The target, a putative oxidoreductase: MSSSLEGHVALVTGAGSGIGRATARALAEAGASVAVAGRRVGRLEELRDELEAEGRKILVLELDVTDEQAVAAAVRSTTEQLGRLDILVNNAGLMLLGPVENADTTDWTRMMDTNVMGLMYMTHAVLPELIRNQGTVVQISSVAARVVGRGSAVYNAAKFAVNGFSEGLRQEVTERGVRVVVIEPGTVETELREHITHAPSKAAITERVAKIRQLQSEDIAAAVLYAVTAPPHATVNEILIRPTDQA

The starting nanobody, numbered sequentially along its chain: QVQLVESGGGLVQAGGSLRLSCAASGRGAGFAVMGWFRQAPGKEREFVAAILTLDGITYYADSVKGRFTISRDNAKNTVYLQMNSLKPEDTAVYYCAAGDEDTLSPDPIFFQYWGQGTQVTVSS

Co-folded model of the target and the binder:
């Protein structure tokens, strides 16, 4: 486990919290050098400091994935400073929920730009390196790419687009030895619920959580690690993972 | 230790205005989302408004849209709720909430940190 990714380099977007943070940690603890990218540099620096204290190699990149020129620069910085790029984890995302009626449609543009265009920019920028190294791209999608619901129509559309783009890409690059993986989590409990200090709010949240045993960010990180450490002859193309209690 | 401290509550006549503040401490890097919930006696807690701190994107409950404005001061890790045209049904304890994910949703599960609350009372 701790050496399965030794000598490999990963780049994780949205790495400051949640799934992205847990994934960056899991990859680093498996031996990878990891570039952690996101808009909140301070959170990334905290993660770097924690992992460097464990002897891991972490590069912090301030990055907004909607800026295509910044994306290209971040990928170049990764290869220049870490020597190669073998794994991309596209986790950066923006979830803006609400009914369609009377919505501010500029919110839709922001969500599509981050969740779809940014993911495509990142994938495009790393592809030459992944082809060279027979690497892996991991798209953090969602069960929202499979089922739709009230209040999430545009978020659903974005995640469907991610899945569609990913299958098209997979067909183009499989013969080049590049693996394309789509992870589709259901509802994920954040690690930070334990920091709730307000007693009435904690009680309400605890009651809701007691009805459904939630996925943790570490569960998703473990799925990513499983996919990227699969033997070279096998590709895990898709993992759909829900809380056991969620229909 | 993260702490959210609300201020600015009080008693106000219907039609009046109040401005709530929520100062966050214990986290130098700030939060991805901050917002407000409220709870009237005998009722369930309800979402009021939230803002993504970097993007400035806001979301409001239908009951307050057009009357309330959420804003932020990232340098101070503070959010504000400007409440105008107050009605007796706005009477509640108002809670500040914060979360680490770029998620704008009325569901409280996306807010990991909560304040102690400040009372707002709107007299008719």
């Amino acid at each position: 486990m701790s050496s399965s990714l030794e000598g490999h380099v990963a780049l994780v977007t949205g790495a400051g919290s949640g799934i992205g943070r847990a994934t960056a940690r899991a990859l680093a603890e498996a031996g990878a050098s990891v570039a952690v990218a996101g808009r909140r540099v301070g959170r990334l620096e905290e993660l770097r400091d924690e992992l460097e204290a464990e002897g891991r190699k972490i590069l912090v990149l301030e990055l907004d994935v909607t800026d295509e020129q910044a994306v290209a620069a971040a990928v170049r910085s990764t290869t220049e400073q870490l020597g190669r790029l073998d794994i991309l984890v596209n986790n950066a995302g923006l979830m803006l929920l609400g009914p369609v009626e009377n919505a501010d449609t500029t919110d839709w543009t922001r969500m599509m730009d981050t969740n779809v265009m940014g993911l495509m920019y990142m994938t495009h920028a790393v592809l030459p390196e992944l082809i060279r190294n027979q690497g892996t791209v991991v798209q953090i999608s969602s069960v929202a790419a499979r089922v739709v619901g009230r209040g999430s129509a545009v978020y659903n559309a974005a995640k469907f687009a991610v899945n569609g783009f990913s299958e098209g890409l997979r067909q183009e690059v499989t013969e080049r030895g590049v693996r394309v993986v789509v992870i589709e989590p259901g509802t994920v409990e954040t690690e930070l619920r334990e920091h709730i200090t307000h007693a009435p709010s904690k009680a309400a949240i605890t009651e809701r959580v007691a009805k459904i045993r939630q996925l943790q960010s570490e569960d998703i990180a473990a799925a990513v690690l499983y996919a990227v450490t699969a033997p070279p002859h096998a590709t895990v193309n898709e993992i759909l993972i829900r809380p056991t209690d969620q229909a | 230790q993260v702490q959210l401290v609300e201020s600015g509550g009080g008693l106000v006549q219907a039609g009046g205005s109040l401005r709530l503040s929520c100062a966050a401490s214990g986290r130098g890097a700030g939060f991805a989302v901050m917002g407000w919930f409220r709870q009237a006696p005998g009722k369930e807690r309800e979402f009021v408004a939230a803002i993504l701190t970097l993007d400035g994107i806001t979301y409001y409950a239908d009951s307050v849209k057009g009357r309330f404005t959420i804003s932020r001061d990232n340098a101070k890790n503070t959010v504000y709720l400007q409440m105008n045209s107050l009605k007796p049904e706005d009477t509640a304890v108002y809670y500040c909430a914060a979360g680490d994910e770029d998620t704008l949703s009325p569901d409280p599960i996306f807010f990991q940190y909560w304040g102690q609350g400040t009372q707002v009372t709107v007299s008719s």

The site combines a basic patch (target R39, R40 and R43, near S17), a hydrophobic loop (target L94 to L97) and a stretch around target T190 to R208. CDR1 and CDR2 meet the arginines, while CDR3 reaches across all three regions. Every structure and outcome here is computed, so even plausible effects on binding remain unmeasured predictions. Residues belong to the nanobody unless marked as the target's.

## Variant 1: G30E + A32G

In CDR1, G30 has no stable contact and A32 only grazes target R40. The calculation favors the pair, which becomes the parent. E30 lies against target R40 and R43 and hydrogen-bonds to the backbone of target G42 and R43. An acid plausibly suits this basic patch, though A32G may also contribute.

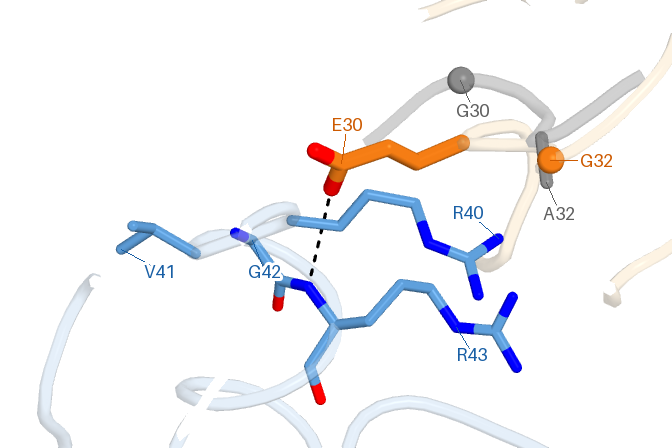
G30E + A32G beside target R40 to R43, with old side chains gray, new ones orange and target residues blue. Dashes in these pictures mark polar contacts in a single prediction; the text goes by what most predictions agree on, which may be fewer bonds.

## Variant 2: E30L + D107E

E30 holds those backbone bonds, and D107 in CDR3 forms a salt bridge with target R208. This variant scores far below the parent. The pose shifts, L30 keeps only its own backbone bond to target R43, and E107 finds no lasting partner. Losing either polar anchor could be responsible.

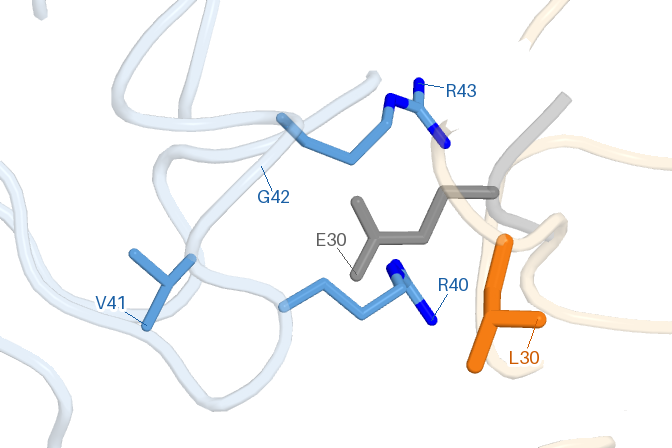
E30L beside target R40 to R43.

## Variant 3: T103I + P108E

In CDR3, T103 rests on target M95 and P108 brushes target R208. Together the swaps are predicted to be helpful, and both are carried forward. The nanobody repositions, with I103 still on target M95, E108 making no stable contact and framework R45 gaining a backbone bond to target K202. Isoleucine may suit the methionine better, though removing proline could also relax the loop.

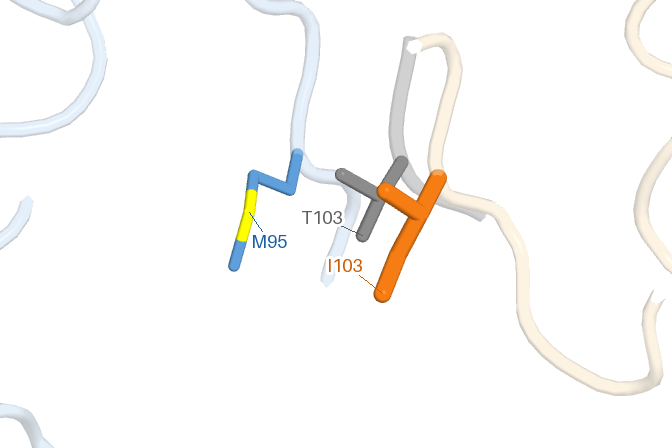
T103I next to target M95.

## Variant 4: D100N + L104T

D100 now forms a salt bridge with target R43. L104 touches target L96 and pairs backbone to backbone with target M95 and L97. The variant ranks far worse, and cannot be docked reliably. Lost charge or lost hydrophobic bulk might explain it.

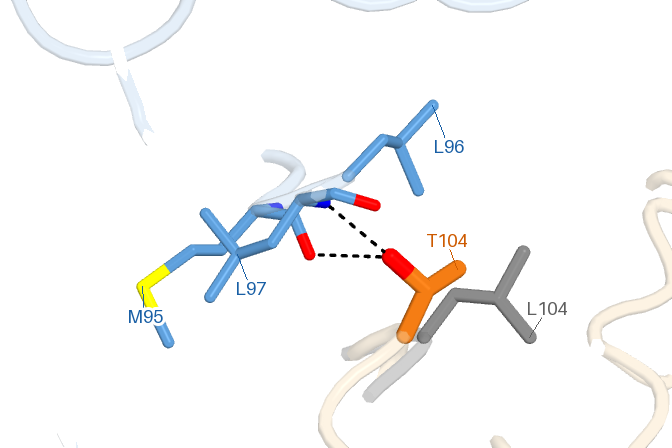
L104T by target M95, L96 and L97.

## Variant 5: G32A + F110I

G32 skims target R40 and R43, while F110 in CDR3 skims target T190. The calculation strongly disfavors these swaps, and the placement becomes uncertain. Such faint contacts do not explain the result.

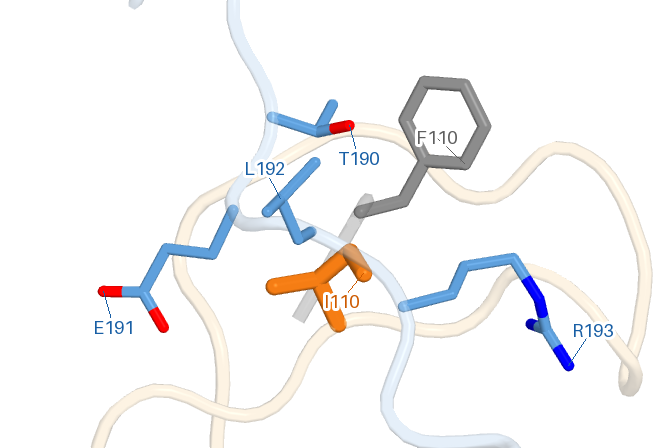
F110I near target T190 to R193.

## Variant 6: G32H + L54M

G32 is at the edge of the basic patch, and L54 in CDR2 leans on target R39 and R40. The pair scores below the parent. M54 keeps those contacts and H32 hydrogen-bonds to target S17 and R40, but E101 loses its bonds to target S17 and G18. Histidine seems to fit at the expense of existing interactions.

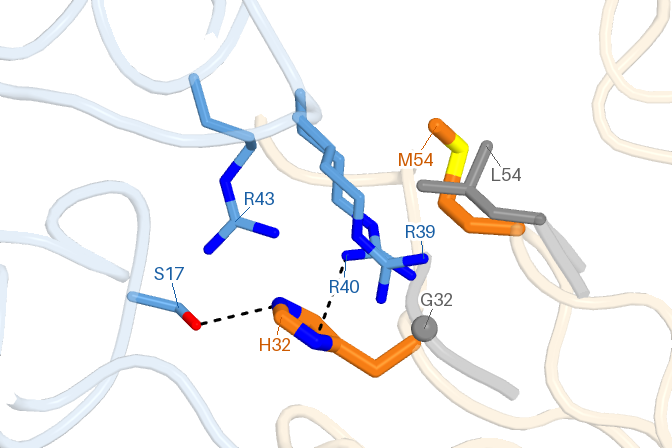
G32H + L54M among target S17, R39, R40 and R43.

## Variant 7: E30I + D102V

E30 bonds to the target G42 and R43 backbone. D102 in CDR3 bridges target R39 and R40, touches target L94 and pairs with the target M95 backbone. The swaps are predicted to be very harmful, and no trustworthy pose emerges. Removing both acids probably leaves the arginines poorly compensated.

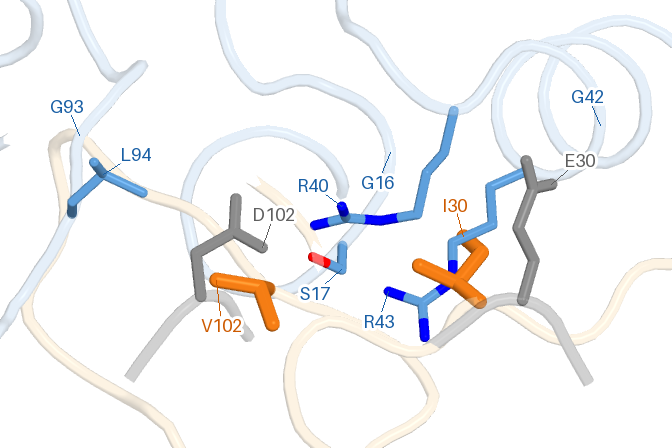
E30I + D102V laid onto the parent's pose, near target S17, R40, R43 and L94.

## Variant 8: F31L + D107Y

F31 in CDR1 lightly touches target R40 and R43, and D107 now forms its salt bridge with target R193. This combination ranks better and takes over as the parent. L31 remains peripheral, while Y107 settles against target L192 and I196. Covering that hydrophobic surface may outweigh the lost ion pair, although neither swap is tested alone.

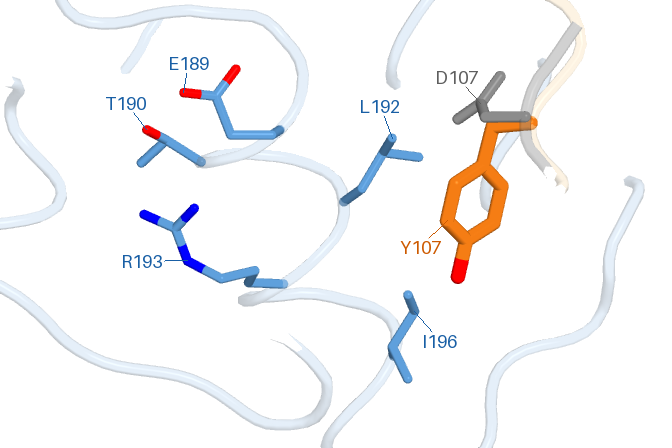
D107Y near target L192, R193 and I196.

## Variant 9: D55Y + E101H

D55 in CDR2 bridges target R39 and R110, and E101 in CDR3 hydrogen-bonds to target S17 and the target G18 backbone. The pair is disfavored by the calculation. Y55 reaches target L94, but H101 has no stable partner and D102 loses its bridge to target R39. The added hydrophobic contact apparently cannot repay the polar losses.

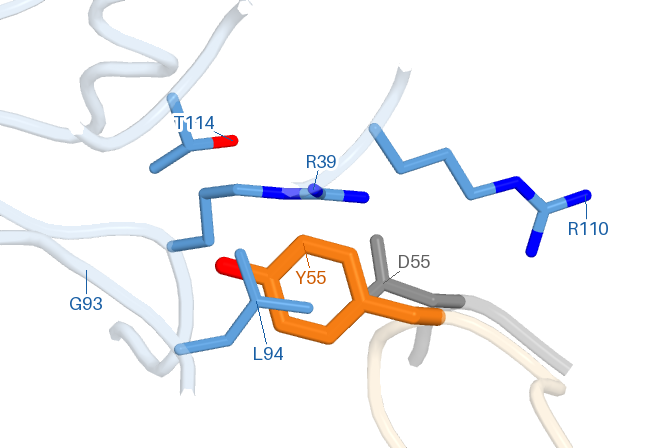
D55Y among target R39, L94 and R110.

## Variant 10: L54R + D55Y

L54 lies against target R39 and R40, next to the D55 salt bridges. The result scores below the parent. R54 touches target R40 and Y55 contacts target R39, L94 and R110, yet D102 loses its salt bridges. Adding a positive charge while removing a negative one likely works against this patch.

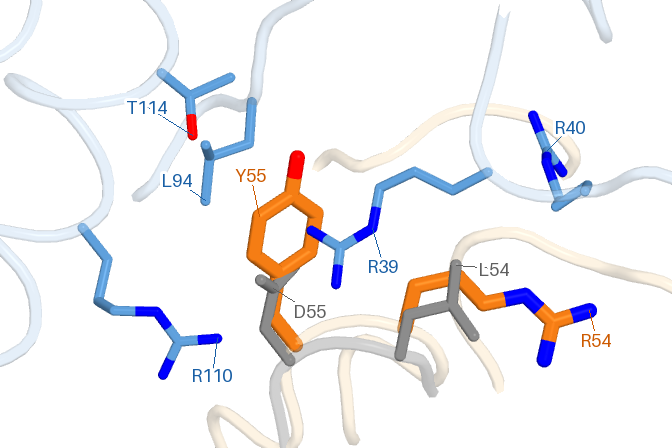
L54R + D55Y beside target R39, R40, L94 and R110.

## Variant 11: I57H + E101Q

I57 in CDR2 contacts target L96, D107 and R110, while E101 engages target S17 and G18. The variant ranks far worse. H57 gains a hydrogen bond to target D107 but leaves target L96, and Q101 makes no lasting contact. Since histidine also disengages at 101, that position may need the carboxylate.

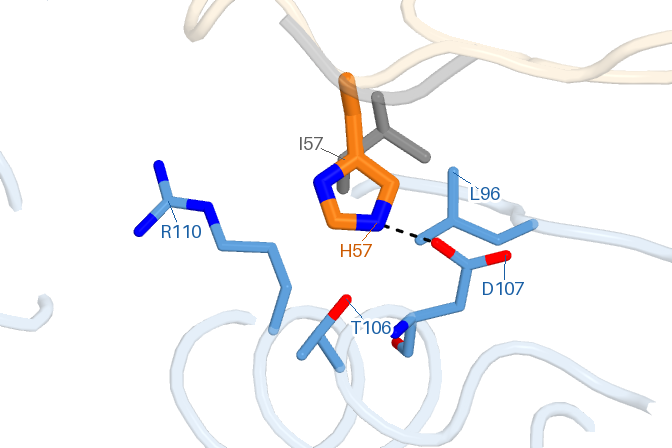
I57H near target L96, D107 and R110.

## Variant 12: D100W + Y107R

D100 makes a backbone bond to target R43, and Y107 covers target L192 and I196. The calculation heavily disfavors the pair and finds no dependable docking. Tryptophan removes an acid near the basic patch, and arginine puts a charge by a hydrophobic surface; either could be costly.

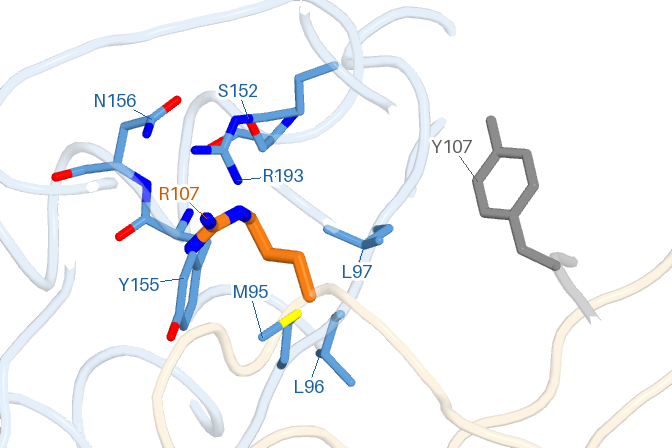
Y107R laid onto the parent's pose, with target M95 to L97, Y155 and R193.

## Variant 13: L54V + L104F

L54 touches target R39 and R40, and L104 sits on target L96. Though both stay hydrophobic, the variant scores far below the parent. V54 no longer reaches target R40, F104 keeps the backbone pairing but loses target L96, and D102 lets go of target R39. Side-chain shape appears to matter here.

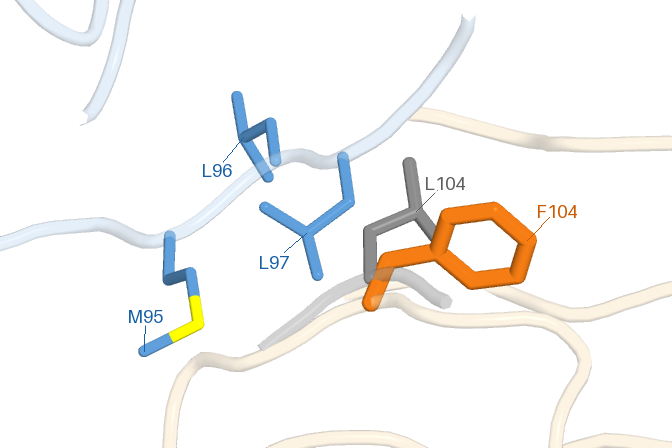
L104F along target M95, L96 and L97.

## Variant 14: E30Y + I109M

E30 bonds to the target G42 and R43 backbone, and I109 in CDR3 rests on target V188. These swaps are predicted to be harmful. In a shifted pose, Y30 touches target S17 and R43 without those bonds, M109 moves to target E191, L192 and H195, and R27 loses its salt bridge with target E50. Glutamate at 30 may help hold CDR1 in place.

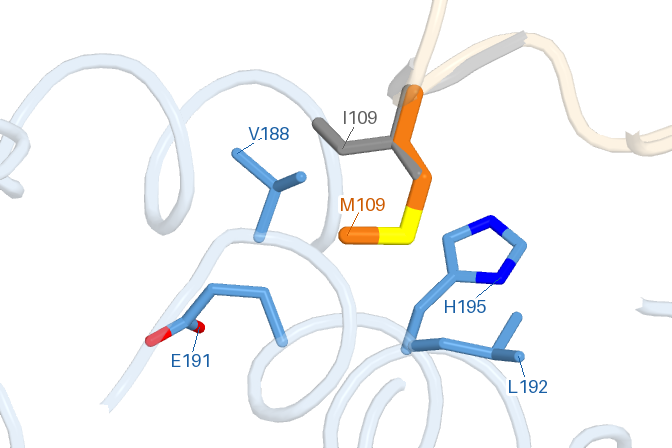
I109M with the parent laid onto the new pose, near target V188, E191, L192 and H195.

## Variant 15: D55W + Y107F

D55 pairs with target R39 and R110, and Y107 lies on target L192 and I196. This variant ranks far worse. The pose changes, W55 touches target L94 without the salt bridges, and F107 ends up by target G98 and P99. The lost acid is a plausible cause, as with D55Y, so the role of the tyrosine hydroxyl remains open.

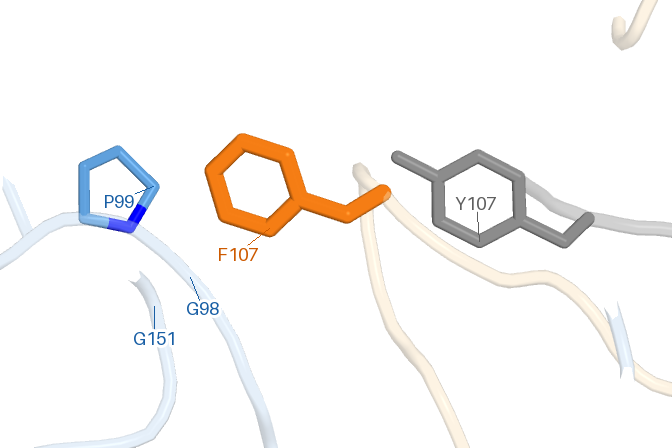
Y107F with the parent laid onto the new pose, near target G98, P99 and G151.

## What the target wants

The best design is variant 8, carrying G30E + F31L + A32G + T103I + D107Y + P108E. It ranks far better than the start, with a confidently predicted interface.

Its sequence: QVQLVESGGGLVQAGGSLRLSCAASGRGAELGVMGWFRQAPGKEREFVAAILTLDGITYYADSVKGRFTISRDNAKNTVYLQMNSLKPEDTAVYYCAAGDEDILSPYEIFFQYWGQGTQVTVSS

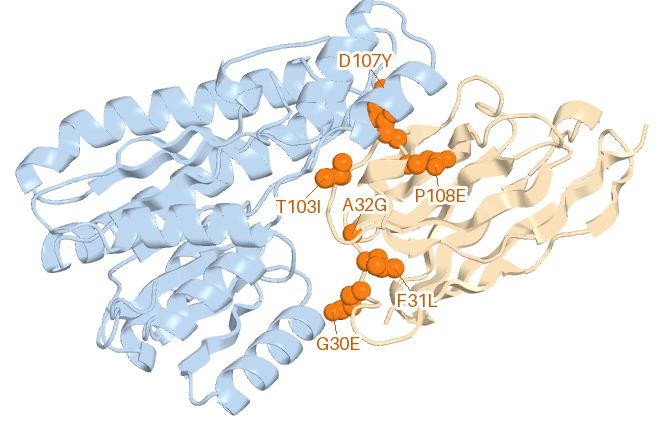
The final complex, with the target pale blue, the nanobody pale orange and side chains that differ from the start as orange spheres.

The predictions favor acids around the basic patch: D55 and D102 for salt bridges to the target's arginines, E30 and E101 for hydrogen bonds to the target's backbone, and D100 near target R43. Along the target's L94 to L97 loop, they favor backbone pairing through D102 and L104, with aliphatic side chains at 57, 103 and 104. Leucine suits 54, against the arginines, while Y107, I109 and F110 cover target V188, L192 and I196.

Because every swap comes paired, individual preferences are inferences. On that basis, the predictions argue against trading these acids for neutral or aromatic residues, adding positive charge near the arginines, enlarging G32, or assuming that any hydrophobic side chain can replace L54 or L104.